A binder at this site on dynein light chain roadblock-type 2, from Sciaridae, had to cover greasy side chains while accommodating the charged and polar groups among them. Burying hydrocarbon is generally favorable, but stripping water from a charge is costly unless a partner replaces it. The binder was a nanobody, numbered here sequentially along its chain. All structures and binding outcomes were computed predictions, not measurements.

Target: MANKTIREQREYIEECIRLIMQKKDVSDALVIDLNGYPMKSTMSDELTLRHIGLYGQVIDKARFMLTQLDPNDEITFMRIRSKNHEVIITPDDKCIFLVIQNPRSEDRL

Starting nanobody: QVQLVESGGGLVQVGGSLRLSCVVSGSNFALAYVGWYRQAPGKRREMVADILPDGTTYYAGSVKGRFTISRDNAKKTSYLQMNNVKPEDTGVYYCRLIRFGDYWGQGTQVTVSS

A model of the two together, with the target as the first chain:
Amino acid sequence: MANKTIREQREYIEECIRLIMQKKDVSDALVIDLNGYPMKSTMSDELTLRHIGLYGQVIDKARFMLTQLDPNDEITFMRIRSKNHEVIITPDDKCIFLVIQNPRSEDRL
Amino acid sequence: QVQLVESGGGLVQVGGSLRLSCVVSGSNFALAYVGWYRQAPGKRREMVADILPDGTTYYAGSVKGRFTISRDNAKKTSYLQMNNVKPEDTGVYYCRLIRFGDYWGQGTQVTVSS
């Protein structure tokens, strides 16, 4: 784990993205390094940078908020569900996974 | 790679003052949340102070009015000014940075002697 090569890490991320994109209702996925640069994205460059900028602020604030309530806790994942989308954010020790889902119209009934 | 290096710890007499520094490399410091935490032997780690990117500060009740957190974005450094120190301020002080990741320094020992 600690001794993975850069090639092995890239292969792992690409396999994760492949599996994620096979799941029902997933429209996009994005992996962000801990410096805020995209490692892999299914979106355009412009949309990728916009998601990083906006959700980066959400992630940072959520970590801070948790510490204010329990300084010995940490976020394992978070989910933001809106009328038309669901975004699942999973922090890891080396990157952040961001998955966008579009709920089916029949699930609205 | 993000690195946080604390300095300025040591022995200080009750009622004295001490200034801790945390130098950060490898991150966009200006956009980061920065905090100071402490832990005495056998106790849980506790928040001491936080400073947000916009300069807003938060303090634990036990240190309010005695400690001041600040940041210098040009130097990528946070400071904790500890005034009128008490024996209960003894512990290892950790710098923390939040920017995409959640990072901790190695800590610096502060010992308050009577």

In the starting model, the nanobody's CDR1 and CDR2 loops gathered around the target's helical Phe64, while CDR3 reached past Asp60 and Arg63 toward Ile32 and Leu34. This design served as the first lead.

The binder bearing p.Phe100Arg was predicted to stick to the target far less well than the current lead. Phe100, in CDR3, had nestled among the target's Ile32, Leu34, Gly36, Ile52, Gly56 and Ile96, its backbone hydrogen-bonding to Asp60 and Arg63. With arginine, no reliable complex emerged, probably because this nonpolar pocket could not compensate a buried charge.

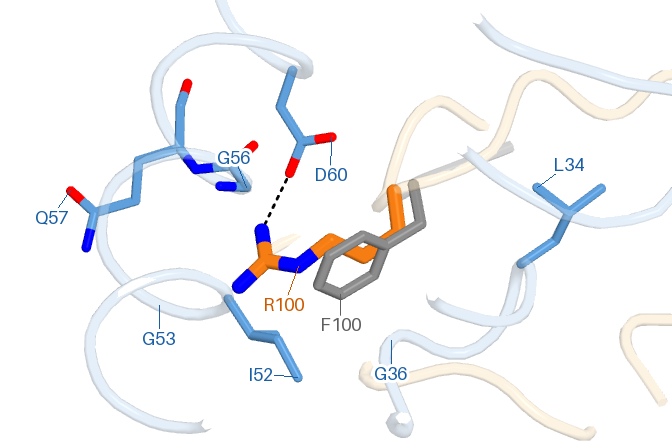
The p.Phe100Arg swap near the target's Leu34, Ile52 and Asp60, with the old side chain gray, the new one orange and target residues blue. In every panel, a dashed line is a polar contact in that particular model; the discussion ignores those that don't recur across predictions.

With p.Tyr58Lys applied, predicted binding was enhanced, and this variant became the current lead. The CDR2 tyrosine had leaned on the target's Phe64, whereas lysine only grazed Gln68, and the binder's Arg96 lost its hydrogen bond to the target's Thr67. These contacts did not explain the gain.

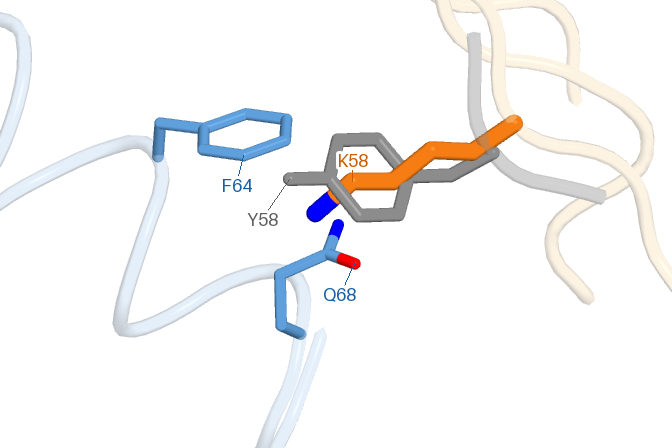
The p.Tyr58Lys swap with the target's Phe64 and Gln68.

The p.Asp50Gly variant was set against the current lead, and its computed binding was far inferior. Asp50, in CDR2, had touched the target's Phe64 and hydrogen-bonded to Gln68. Glycine left no dependable binding geometry, suggesting that this particular design relied on those contacts.

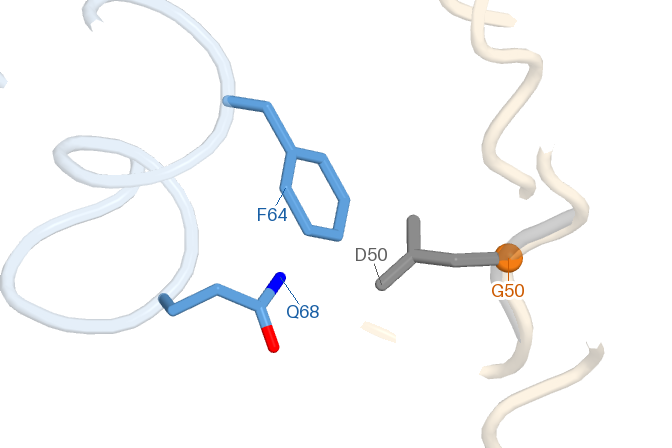
The p.Asp50Gly variant laid onto the earlier design's pose, with the target's Phe64 and Gln68.

The binder bearing p.Arg99Phe was expected to hold the target much more weakly than the current lead. Arg99, in CDR3, had formed a salt bridge with the target's Asp60. An uncharged ring could not supply that pairing, which may be why the complex could not be modelled with confidence.

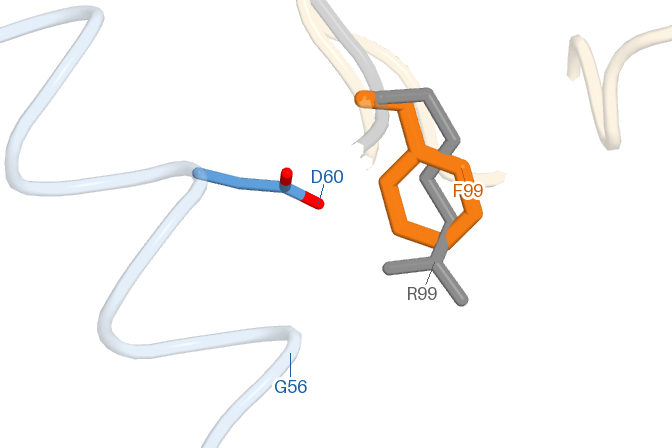
The p.Arg99Phe variant laid onto the earlier design's pose, with the target's Gly56 and Asp60.

With p.Arg99Ser applied, predicted binding was greatly reduced. The binder again lacked a trustworthy placement. Serine is small and polar but has neither arginine's reach nor its charge, so the missing bridge to the target's Asp60 seemed a likelier cause than the ring's bulk.

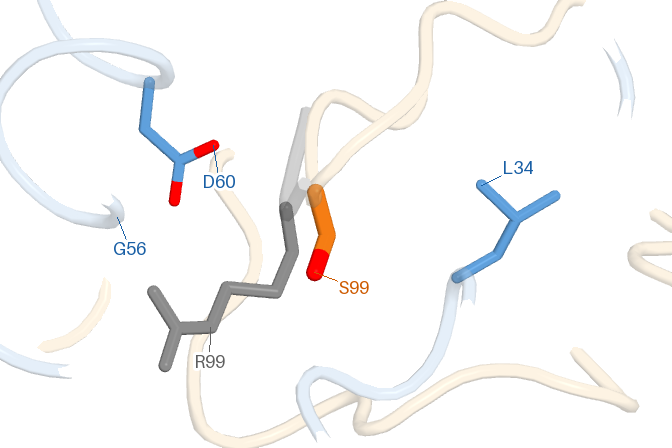
The p.Arg99Ser swap with the target's Leu34, Gly56 and Asp60.

Compared with the current lead, the p.Tyr33Pro variant had far inferior computed binding. Tyr33, in CDR1, had lain across the target's Asp60, Lys61 and Phe64, and with proline the docking became uncertain. Proline removed the whole phenolic side chain and constrained the backbone, and either could have mattered.

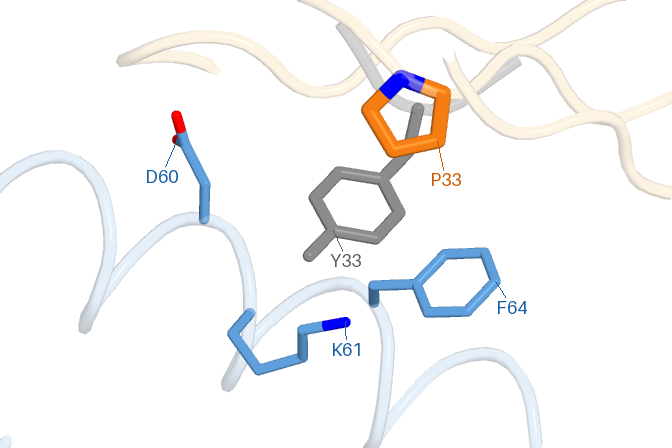
The p.Tyr33Pro swap with the target's Asp60, Lys61 and Phe64.

The binder bearing p.Gly101Thr was predicted to stick about as well as the current lead, which was retained. The CDR3 glycine had skimmed the target's Leu34 and Arg63, while threonine settled against Leu34. The binder's Asp102 gained a salt bridge to Arg63 and its Lys58 reached Phe64, but Phe100 lost touch with the target's Ile52. Gains and losses apparently cancelled.

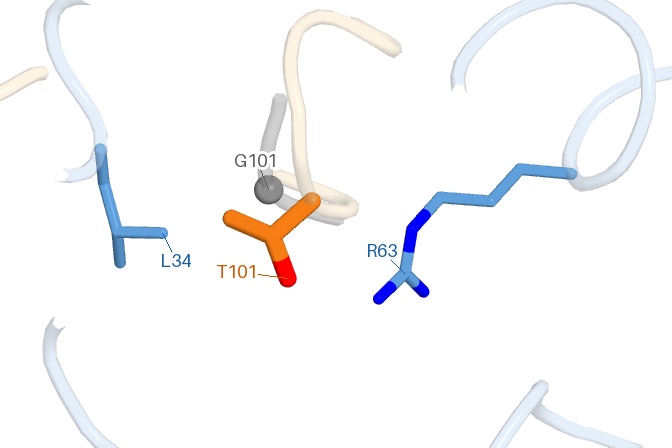
The p.Gly101Thr swap with the target's Leu34 and Arg63.

With p.Asp102Ala applied, modelled binding was enhanced, making this the current lead. Both side chains at this CDR3 position rested against the target's Arg63, but the lead's aspartate had formed no salt bridge there. With alanine, the binder's Tyr37 met the target's Thr67 and hydrogen-bonded to Gln68, while Arg96 exchanged packing against Thr67 for a hydrogen bond. Shedding a poorly paired charge may have let the interface settle.

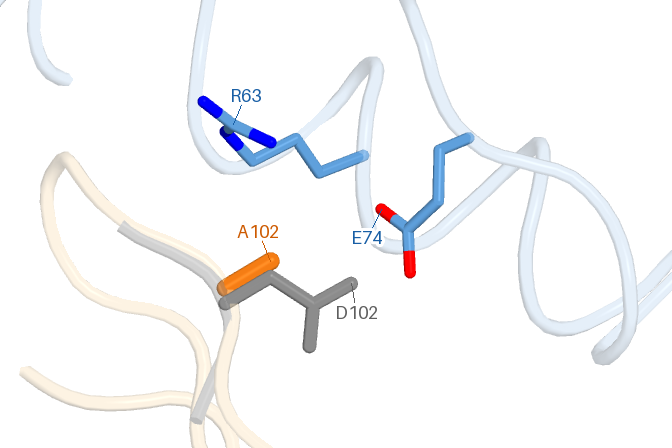
The p.Asp102Ala swap with the target's Arg63 and Glu74.

The p.Asp50Gly swap was set against this new lead, and its predicted binding was superior, so it was carried forward with Lys58 and Ala102. Glycine gave up the hydrogen bond to the target's Gln68 and only brushed that residue and Phe64. In the binder's framework, Met47 now met Gln68, and Arg45 lay against the target's Pro71 and made a backbone hydrogen bond with Asn72, although Trp104 left Pro71. The vacated space plausibly let the framework approach. Only Ala102 distinguished this variant from the earlier Gly50 one, so the swap's effect depended on its background.

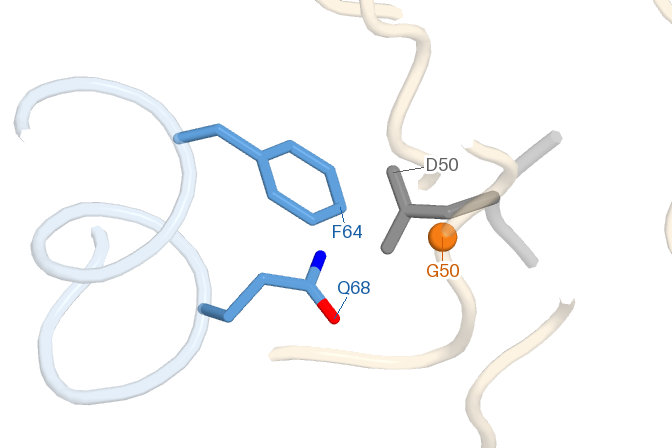
The p.Asp50Gly swap with the target's Phe64 and Gln68.

The binder bearing p.Leu52Trp was expected to stick far less well than the current lead. The CDR2 leucine had rested on the target's Phe64, and tryptophan reached Gln68 as well. However, the binder's Tyr33 lost the target's Asp60 and Lys61, and its Arg44 lost Asn72, as though the large indole had wedged the surfaces apart.

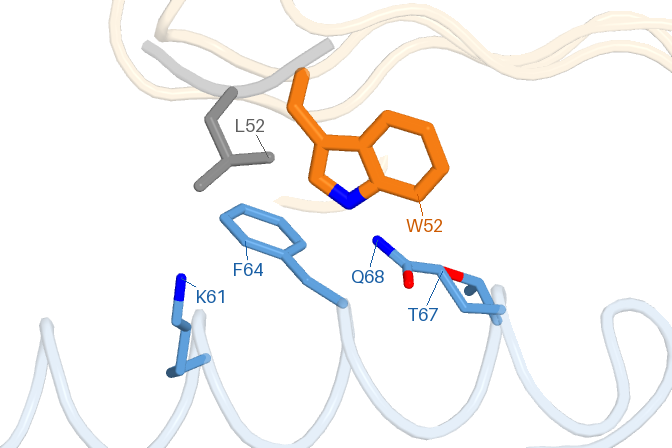
The p.Leu52Trp swap with the target's Lys61, Phe64, Thr67 and Gln68.

With p.Val34Tyr applied, predicted binding was reduced. Both residues at this CDR1 position made only marginal contact with the target's Phe64, but the backbone hydrogen bond between the binder's Ala49 and the target's Gln68 disappeared. The larger ring may have acted indirectly, by disturbing the nanobody's own packing.

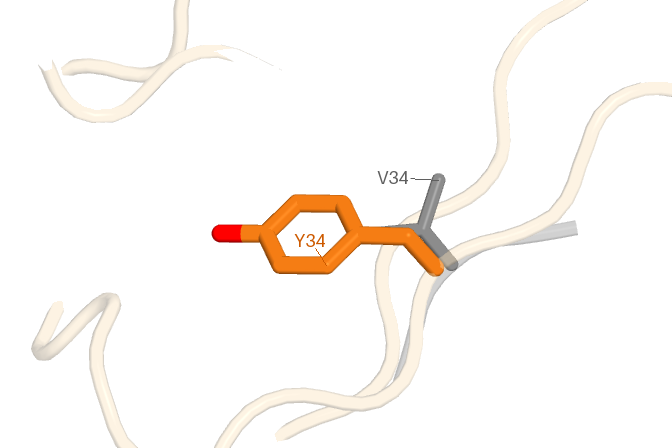
The p.Val34Tyr swap, with no target residue close enough to be drawn.

The p.Leu52Asp variant was about indistinguishable from the current lead in computed binding and was not adopted. Aspartate abandoned leucine's contact with the target's Phe64 and just reached Lys61, while the binder's Ala49 lost its bond to Gln68. Position 52 thus seemed more sensitive to bulk than to polarity.

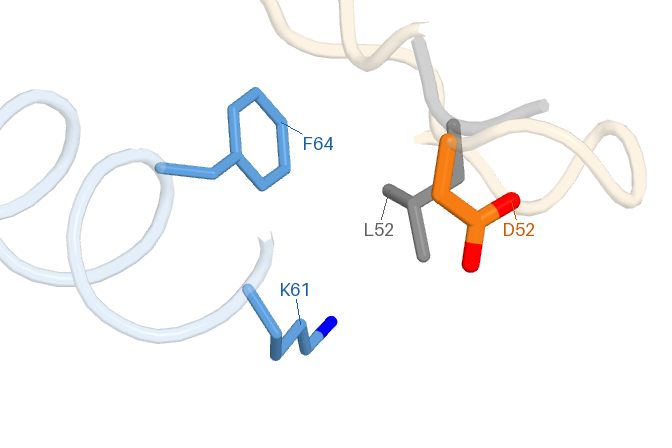
The p.Leu52Asp swap with the target's Lys61 and Phe64.

The binder bearing p.Gly101Lys was predicted to hold the target much less firmly than the current lead. Unlike glycine, lysine pressed against the target's Leu34 and hydrogen-bonded to the Asp93 backbone, and the binder's Arg44 gained a salt bridge to Asp70. Yet the binder's Tyr37 lost its bond to Gln68, and Arg44 and Arg45 lost their packing against Asn72 and Pro71. The long side chain may have shifted the binder in a way that the compact threonine had not.

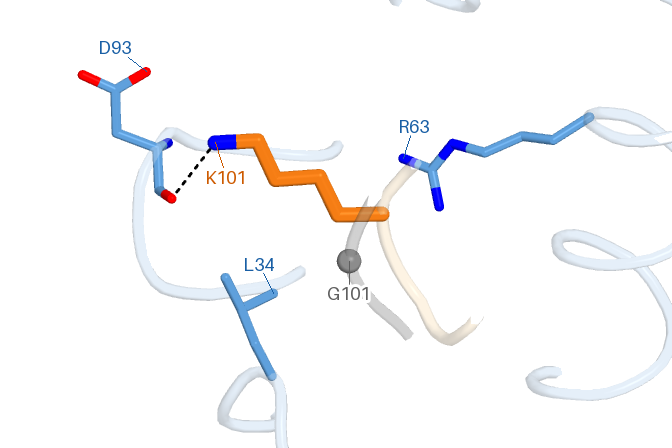
The p.Gly101Lys swap with the target's Leu34, Arg63 and Asp93.

With p.Gly50Leu applied, modelled binding was sharply reduced. Leucine made fuller contact than glycine with the target's Phe64 and Gln68, but Gln68 lost its hydrogen bonds to the binder's Tyr37 and Ala49 and its contact with Met47. Refilling the space apparently displaced Gln68 from these framework partners.

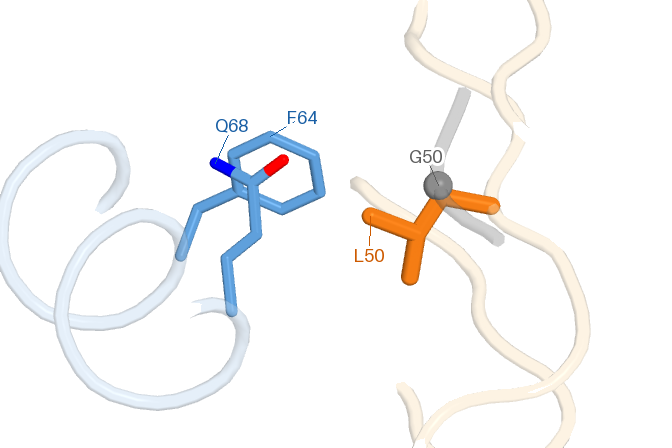
The p.Gly50Leu swap with the target's Phe64 and Gln68.

Set against the current lead, the p.Tyr33Phe variant showed far inferior predicted binding. The ring still covered the target's Asp60, Lys61 and Phe64, yet the binder's Tyr37 lost its bond to Gln68, and Arg44 and Arg45 lost their hold on Asn72. The hydroxyl seemed to matter, although the local contacts did not reveal why.

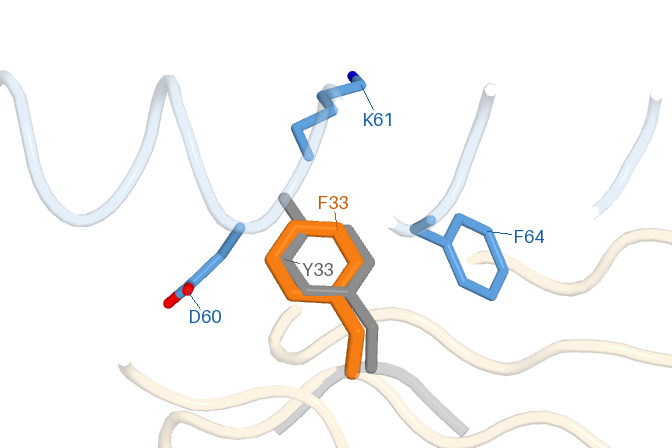
The p.Tyr33Phe swap with the target's Asp60, Lys61 and Phe64.

The binder bearing p.Arg99His was expected to stick far less well than the current lead. The salt bridge gave way to glancing contact with the target's Leu34 and Asp60. The binder's Lys58 now met Gln68, but Tyr37 and Ala49 lost their bonds to it, and Phe100 left the target's Asn35. Histidine, shorter and mostly neutral, was presumably a poor partner for Asp60.

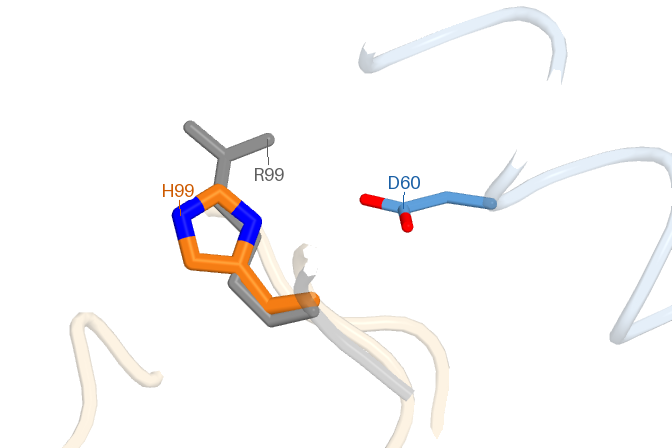
The p.Arg99His swap with the target's Asp60.

The best design overall combined p.Tyr58Lys, p.Asp102Ala and p.Asp50Gly. It was predicted to bind far better than the starting nanobody, with a confidently modelled interface.

Final nanobody: QVQLVESGGGLVQVGGSLRLSCVVSGSNFALAYVGWYRQAPGKRREMVAGILPDGTTKYAGSVKGRFTISRDNAKKTSYLQMNNVKPEDTGVYYCRLIRFGAYWGQGTQVTVSS

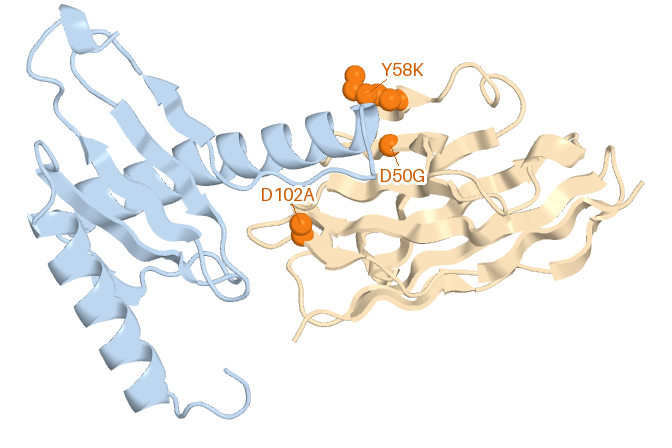
The final complex, with the target pale blue, the binder pale orange and side chains that differ from the start as orange spheres.

For this target, the predictions favored a binder with phenylalanine at position 100 to fill the nonpolar pocket, arginine at 99 to pair with Asp60, and tyrosine at 33 across Asp60, Lys61 and Phe64. The binder's Ile98 and Arg96, neither of them varied, added packing along the helix and a salt bridge to the target's Glu74, respectively. The framework carried the rest, with Tyr37, Met47 and Ala49 around the target's Gln68, Arg44 and Arg45 along the Pro71–Asn72 loop, and Trp104 against Thr67.

Elsewhere on the binder, the predictions favored lysine at 58, alanine at 102 and, once that alanine was present, glycine at 50. Position 52 accepted leucine or aspartate, and 101 accepted glycine or threonine. They disfavored a charge in the pocket, loss of the Asp60 bridge or the Tyr33 hydroxyl, and bulky side chains at 34, 50, 52 or 101, where added local contact, if any, came with losses elsewhere in the interface.